Biochemist: The target is a polyhydroxyalkanoic acid system protein from Planctomycetia.

Target sequence: MMIRWGRCLCCLGEDGRMPEFKTEVAHELGRDQAVDRLKEFVDQVQNQFQGQLDAADGAWAGHVLDFSLEASGVSITGQLIVEETRARVAGKLPLMALPMRGMIERQIAQQLQTALG

Starting minibinder: DEELEEALEREGYGPMLALSNFVFRIGAKNPDLREDAIRFYREMINIAKKSKNKEAREAARIFEERLRELEKLQ

Predicted starting complex, target first:
């Protein structure tokens, strides 16, 4: 979609500006073992960041985790998709959290590398 | 981002200051995240200093003070 005049002539279907974030890491575990490892890891992350997050939720459907996090009025949502040789995360964050996008992507990648390495 | 700058001019810095409190706590308590928190504050200072309004100048002063605090911890 090309934005030319008015600075943001996106299509009418644009429901608020929700910047995207995404990252991926490689792994050598195969999908099923990686899923098992990440289920344990998600529990550990919730404990590690206890008290710093207002909410953290996730639901696994096979090799896909739908997650949401909330801190200081910022809601971050997305999916972790586990594949045979990589794990991918893609999600959305509010516009006011845009300065945190790089931080979010880097931290997710580091945590995934730790869990899958 | 021009859209973020416009939103800050329109809605003020209150919500961003609240978010920055969280970022500061994370960077102050977690050495592994401190550099990320520093980058956040440098970006916010740059954005706030582009604005002419008084609220943005006040926010920039707060961000600068917090940046100095984080840099002392490194």
């Amino acid at each position: 979609m090309m934005i030319r005049w008015g600075r943001c002539l996106c299509c009418l279907g644009e429901d608020g500006r929700m910047p995207e974030f995404k990252t991926e890491v490689a792994h050598e575990l195969g999908r099923d073992q990686a899923v098992d490892r990440l289920k344990e890891f998600v529990d550990q992350v919730q404990n590690q960041f206890q008290g710093q997050l207002d909410a953290a939720d996730g639901a696994w459907a096979g090799h896909v985790l739908d997650f949401s996090l909330e801190a200081s009025g910022v809601s971050i949502t997305g999916q972790l998709i586990v594949e045979e040789t990589r794990a991918r995360v893609a999600g959305k964050l509010p516009l006011m959290a845009l300065p945190m996008r790089g931080m979010i992507e880097r931290q997710i990648a580091q945590q995934l590398q730790t869990a899958l390495g | 981002d021009e859209e973020l700058e416009e939103a800050l001019e329109r809605e003020g810095y209150g919500p961003m200051l609240a978010l920055s409190n969280f970022v500061f706590r994370i960077g102050a308590k977690n050495p592994d995240l401190r550099e990320d928190a520093i980058r956040f504050y440098r970006e916010m200072i740059n954005i706030a200093k582009k604005s002419k309004n008084k609220e943005a100048r006040e926010a920039a002063r707060i961000f600068e003070e917090r940046l100095r605090e984080l840099e002392k911890l490194q």

Structural biologist: Every structure and binding outcome here is a computed prediction, not a measurement.

Biochemist: The first candidate is I26A/R39K. The binder's Ile26, in helix 2, grazes target Gln52, and its Arg39, in helix 3, sits near the like charge of target Arg106. Does it bind better?

Structural biologist: No, predicted binding is about the same, so the starting sequence remains the working design. Ala26 and the binder's Leu33 now rest against target Met103, while Lys39 makes no lasting contact. The binder's Phe22 loses target Ala71, so gains and losses may cancel.

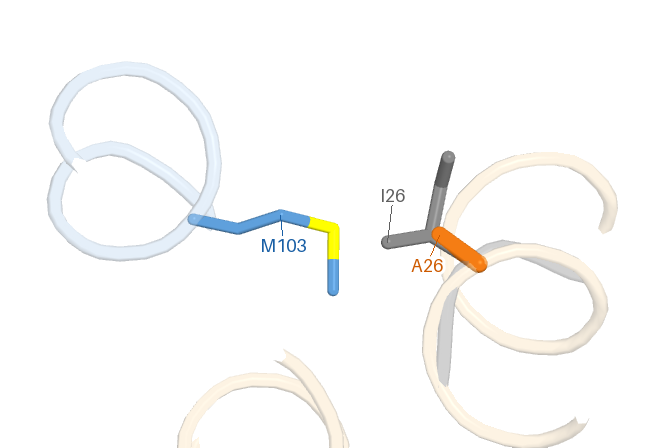
I26A beside target Met103, with the old binder overlaid on the new pose, the old side chain in gray, the new one in orange and the target in blue. Dashes in these pictures mark polar contacts in a single prediction; some don't hold up in repeat predictions, and the text doesn't count them.

Biochemist: Next is I26T alone, replacing that same isoleucine near target Gln52. Is it beneficial, detrimental or neutral?

Structural biologist: Beneficial, in the prediction, and it becomes the working design. Thr26 packs against target Met103, and the binder's Leu33 reaches target Arg106, though its Phe22 again leaves Ala71. Threonine keeps isoleucine's branching in a smaller side chain, which may help the helix settle. Alanine also reached Met103, so that contact alone is not the explanation.

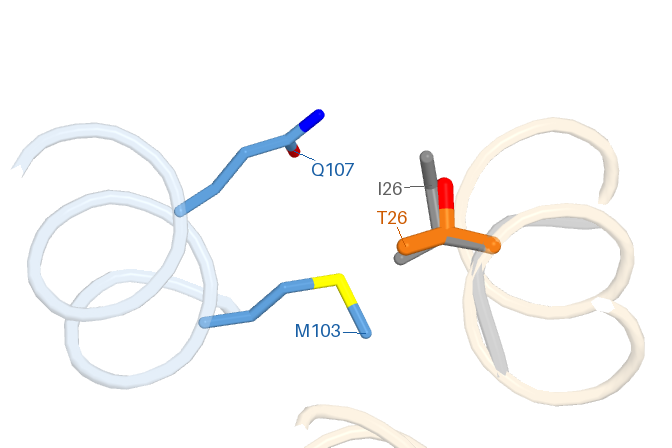
I26T with target Met103 and Gln107, the old binder overlaid on the new pose.

Biochemist: In D1G/L4F, the binder's terminal Asp1 starts out against target Leu98, and its Leu4, in helix 1, against target Leu95, Met96 and Pro99. Does the pair impair binding?

Structural biologist: No, modelled binding is left intact, but the pair is not kept. Phe4 covers the same three residues, while Gly1 has no steady partner. The binder's Leu8 loses target Met96, and its Met16 and Glu43 lose Pro99. This nonpolar patch seems to accept a ring without rewarding it.

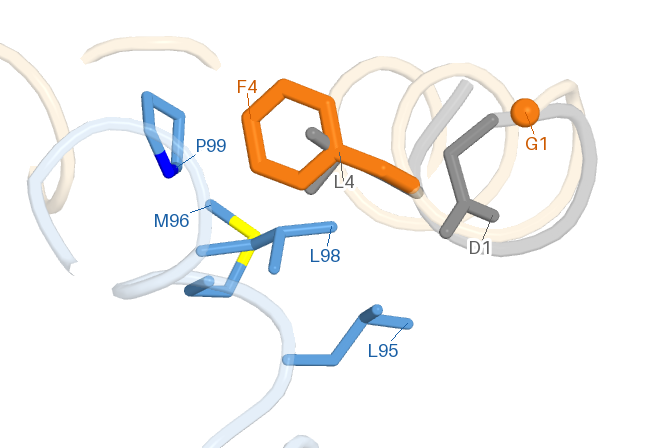
L4F and D1G with target Leu95, Met96, Leu98 and Pro99.

Biochemist: D1S changes only the binder's Asp1, which lies on target Leu98. Does that bind better?

Structural biologist: No, the prediction is about the same, and Asp1 stays. Ser1 only brushes Leu98, suggesting that this terminal contact contributes little.

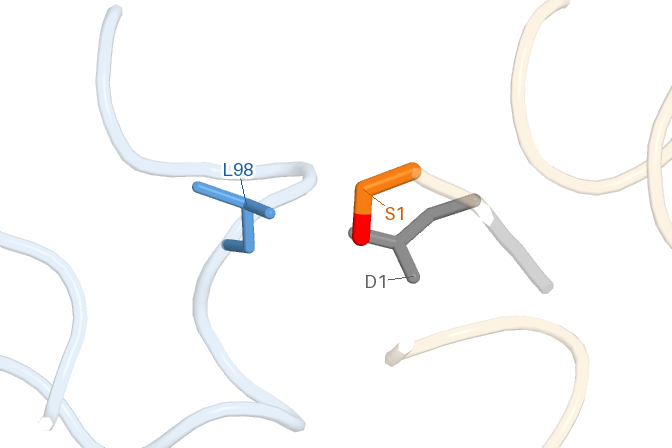
D1S beside target Leu98.

Biochemist: E11R reverses the charge of the binder's Glu11, in helix 1, which leans on target Met96. Which label fits: beneficial, detrimental or neutral?

Structural biologist: Neutral, as computed, so it is set aside. Arg11 hardly reaches Met96, and the binder's Asp1 picks up a salt bridge with target Arg17. Position 11 probably lies at the rim, where either charge can face water.

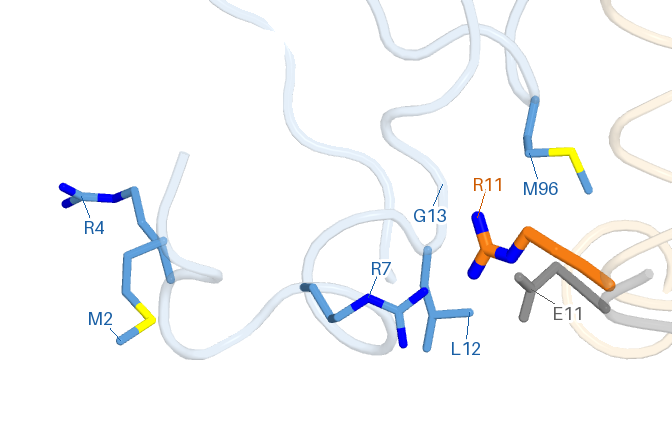
E11R with target Met96 and nearby residues including Arg4 and Arg7.

Biochemist: Consider E3F/L19Y. The binder's Glu3, in helix 1, forms a salt bridge with target Arg17 and touches Leu95. Its Leu19, in helix 2, sits against target Val74, Ala97 and Met100. Is binding impaired?

Structural biologist: Yes, predicted binding is severely impaired, and the pair is dropped. Phe3 keeps Leu95 but cannot form the salt bridge. Tyr19 retains leucine's partners and adds target Gly73 and Met96, while the binder's Asp1, Leu4 and Met16 each lose a contact. The ring may be too bulky for this site, though either mutation could be responsible.

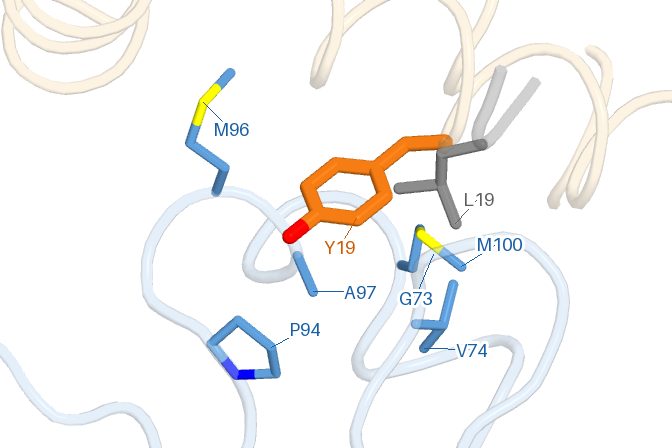
L19Y among target Gly73, Val74, Pro94, Met96, Ala97 and Met100.

Biochemist: D32G/E43I replaces two acidic residues in the binder's helix 3. Asp32 hydrogen-bonds to target Gln110, and Glu43 lies against target Pro99. Does this bind better?

Structural biologist: Yes, it is predicted to bind better and becomes the working design, alongside I26T. Gly32 only skims target Arg106 and Gln110, Ile43 packs on Pro99, and the binder's Asp36 gains target Gly102. Isoleucine plausibly suits the nonpolar proline ring better than glutamate does, and glycine may allow a closer approach. Neither mutation can be credited separately.

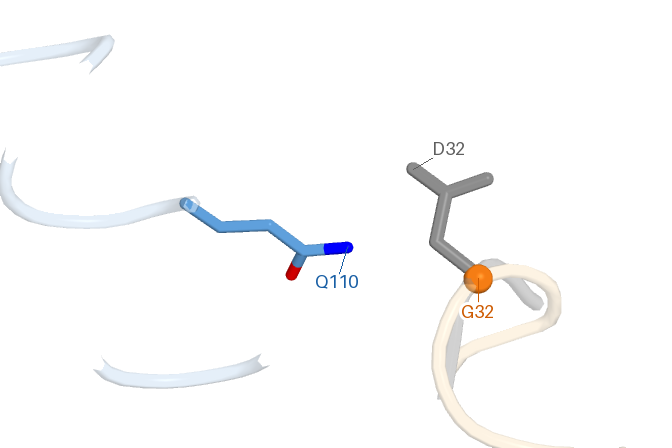
D32G beside target Gln110.

Biochemist: Now T26H/D36R. The binder's Thr26 touches target Met103. Its Asp36, in helix 3, lies against target Gly102, Met103 and Arg106, forming a salt bridge with the arginine. Beneficial, detrimental or neutral?

Structural biologist: Strongly detrimental in the model, so it is discarded. His26 only grazes target Gln52 and Met103. Arg36 keeps the same neighbors but loses the salt bridge, and a new backbone hydrogen bond from the binder's Gly32 to Arg106 does not compensate. Facing arginine with arginine is a likely cost, although histidine may also fit poorly.

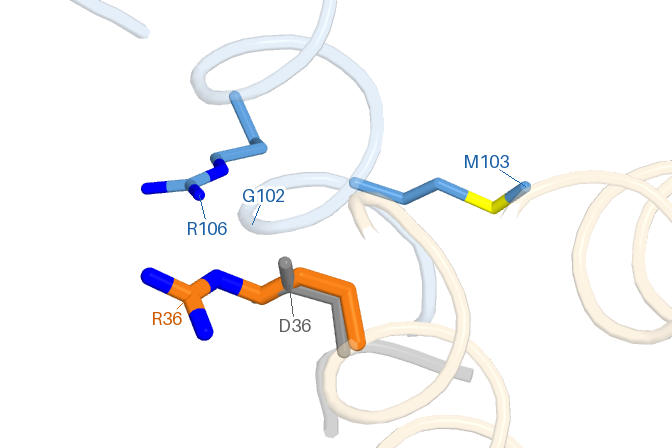
D36R with target Gly102, Met103 and Arg106.

Biochemist: D1S/E71Q pairs a change at the binder's Asp1, on target Leu98, with one at its Glu71, in helix 4, which has no regular target contact. Does it impair binding?

Structural biologist: No, binding is expected to remain intact, and the working design is unchanged. Ser1 lightly touches target Leu95 and Leu98, and Gln71 stays off the interface. Neither charge appears important.

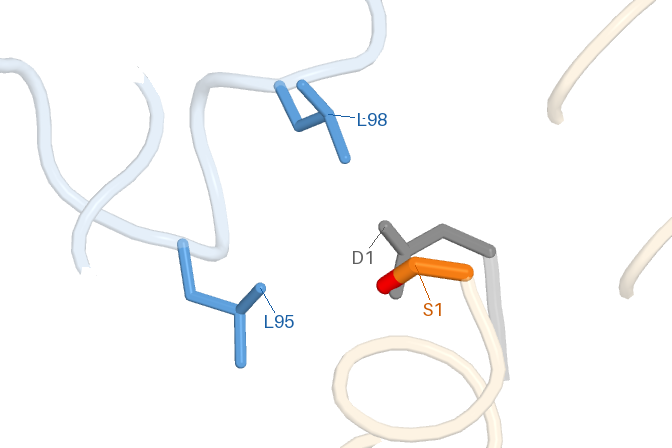
D1S with target Leu95 and Leu98.

Biochemist: A7L/E9D alters the binder's helix 1, where Ala7 just reaches target Leu95 and Glu9 has no steady partner. Does it bind better?

Structural biologist: No, it is computed to bind about the same and is not adopted. Leu7 packs properly against Leu95, while Asp9 remains uninvolved. The added contact may be too exposed to matter much.

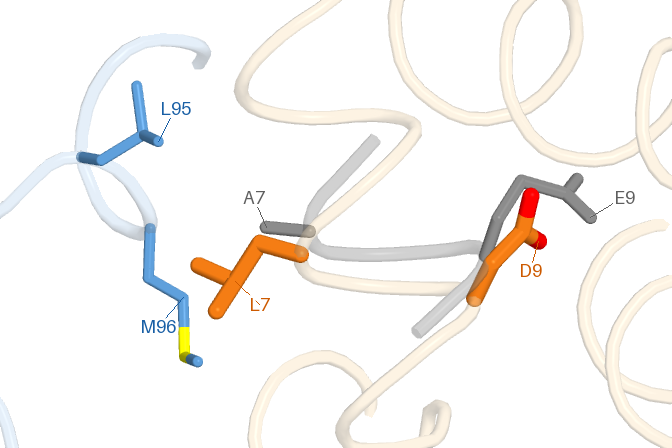
A7L and E9D with target Leu95 and Met96.

Biochemist: L19W/V23L changes helix 2. The binder's Leu19 nestles against target Val74, Met96 and Met100, and its Val23 also meets Met100. What label would you give it?

Structural biologist: Detrimental, by a wide predicted margin, and it is left behind. The binder can no longer be placed reliably on the target, so there are no trustworthy new contacts to describe. Enlarging two neighboring side chains may overfill the space around Met100.

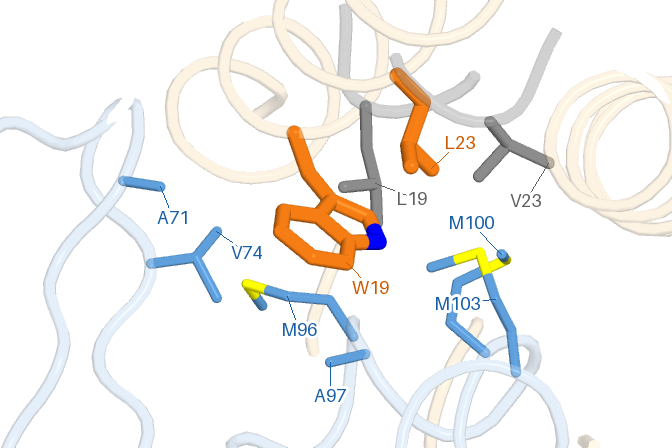
L19W and V23L with target residues including Val74, Met96 and Met100.

Biochemist: L33I swaps the binder's Leu33, in helix 3, for its isomer. The leucine lies across target Met103, Arg106 and Gln107. Does that impair binding?

Structural biologist: Yes, modelled binding is impaired, so Leu33 stays. Ile33 only brushes Met103 and Gln107. The binder's Thr26 also loses Met103, and its Asp36 loses target Gly102. Branching nearer the backbone probably gives isoleucine the wrong shape to lie along these long side chains.

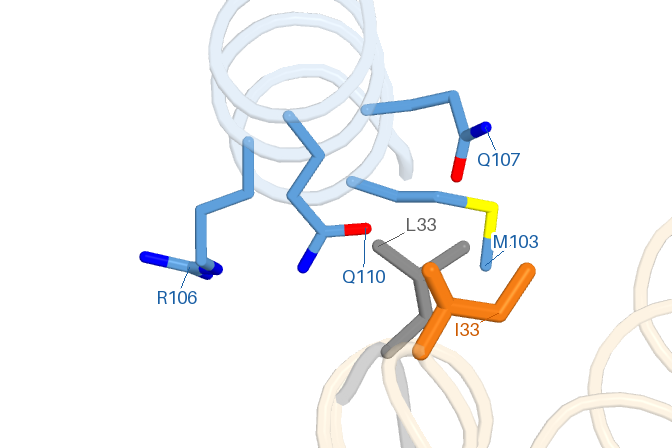
L33I with target Met103, Arg106, Gln107 and Gln110.

Biochemist: What about A7L by itself, where the binder's Ala7 skims target Leu95? Is binding better?

Structural biologist: No, again about the same in the prediction, and Ala7 remains. Leu7 contacts target Leu95 and Met96, while the binder's Asp36 slips off target Gly102. Extra nonpolar surface at this edge seems to bring no net benefit.

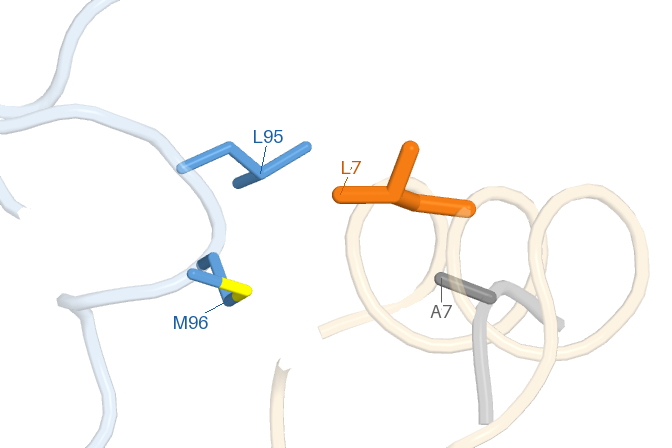
A7L with target Leu95 and Met96.

Biochemist: In E11Q/I43R, the binder's Glu11 currently has no consistent target contact, and its Ile43 rests on target Pro99. Beneficial, detrimental or neutral?

Structural biologist: The prediction is detrimental, and neither mutation is carried forward. Gln11 reaches target Met96 and Arg43 still touches Pro99, but the binder's Asp1 and Asp36 lose target Leu98 and Gly102, respectively. Since position 11 tolerated a charge reversal earlier, I suspect the charged arginine against nonpolar Pro99, though the pair does not isolate it.

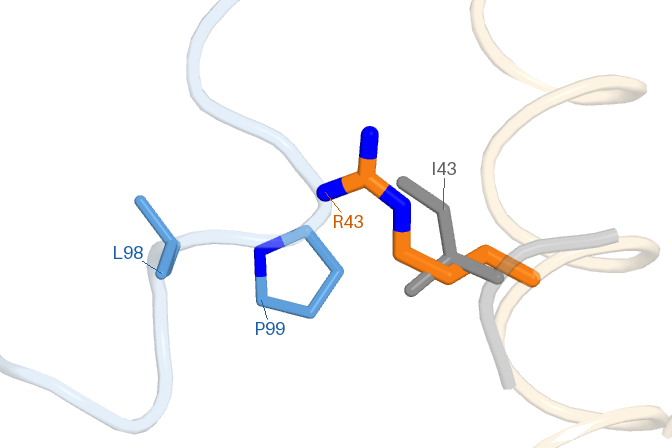
I43R with target Leu98 and Pro99.

Biochemist: M16F replaces the binder's Met16, in helix 2, which packs against target Met96. Is binding impaired?

Structural biologist: Yes, the computed loss is large, and Met16 is retained. Phe16 still touches Met96, so the contacts do not explain the result. Perhaps a rigid ring cannot adapt to the space as flexible methionine does.

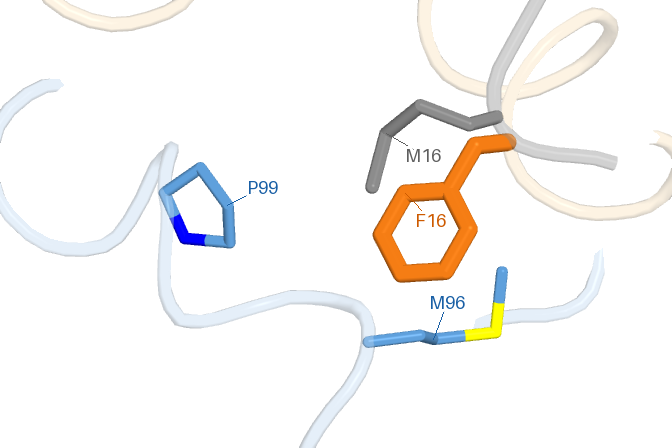
M16F with target Met96 and Pro99.

Biochemist: Take E3W/L4Y, in the binder's helix 1. Glu3 now touches target Leu95, and Leu4 touches target Leu95 and Pro99. Does it bind better?

Structural biologist: No, predicted binding is far worse, and the pair is rejected. The binder shifts on the target: Trp3 spreads over Leu95, Met96, Leu98 and Pro99, while Tyr4 loses steady contact. Phenylalanine was tolerated at position 4, so a ring there is not enough to explain it. Tryptophan may displace its neighbor, or tyrosine's hydroxyl may suit the patch poorly.

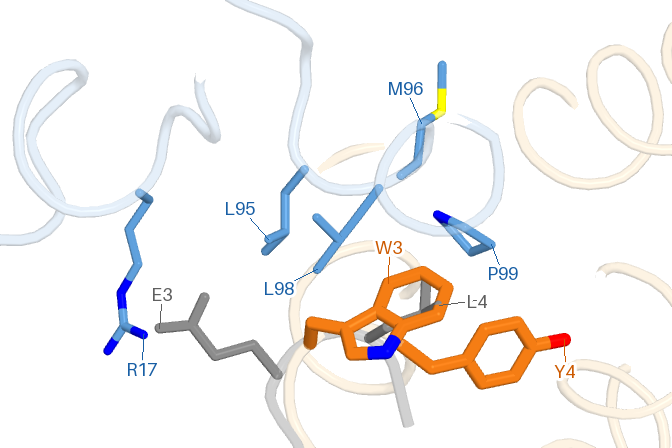
E3W and L4Y with target Arg17, Leu95, Met96, Leu98 and Pro99.

Biochemist: L19V/V23I changes the binder's Leu19, against target Val74, Met96 and Met100, and its Val23, against Met100. Beneficial, detrimental or neutral?

Structural biologist: Heavily detrimental, as modelled, so the working design stands. Val19 keeps only Val74, while Ile23 touches Met100 and adds target Met103. The binder's Leu33 and Asp36 both lose their packing on target Arg106. Valine may leave a gap where the aromatics crowded the site, though every mutation at position 19 came with a second one.

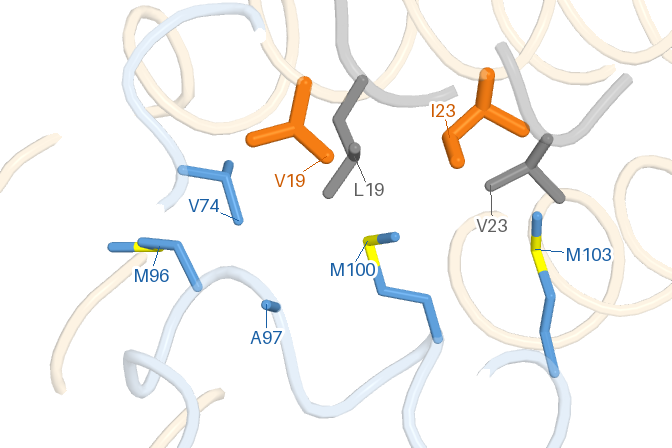
L19V and V23I with target Val74, Met96, Ala97, Met100 and Met103.

Biochemist: Which design comes out best overall?

Structural biologist: The one carrying I26T/D32G/E43I. It is predicted to bind far better than the starting design, with a confidently modelled interface.

Final sequence: DEELEEALEREGYGPMLALSNFVFRTGAKNPGLREDAIRFYRIMINIAKKSKNKEAREAARIFEERLRELEKLQ

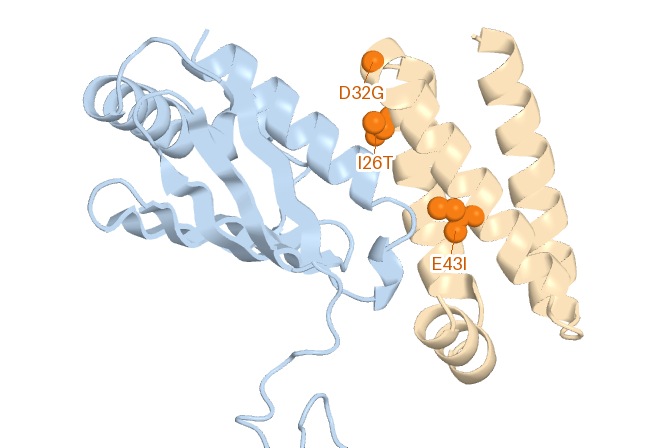
The whole final complex, with the target in pale blue, the binder in pale orange and the positions that differ from the start as orange spheres.

Biochemist: So what does this target want from a binder?

Structural biologist: The predictions favor closely fitted nonpolar side chains over target Val74, Met96, Pro99, Met100 and Met103. In the binder's helix 2, that means flexible Met16, medium-sized Leu19, compact Val23 and a small threonine at 26. In helix 3, they favor leucine at 33, an aspartate at 36 to pair with target Arg106, and isoleucine at 43 over Pro99, together with glycine at 32. The binder's Phe22, Phe40 and Met44 complete the cover of Met100 and Pro99, though none was varied, and its Leu4 rests on target Leu95 and Pro99.

Binder positions 1, 7, 9, 11 and 71 look tolerant but offer no predicted gain. The predictions argue against phenylalanine at 16 and isoleucine at 33. With less certainty, because these came in pairs, they also argue against aromatics at 3, resizing 19 and 23, histidine at 26, and arginine at 36 or 43. Here, shape and charge appear to matter more than simply touching more of the target.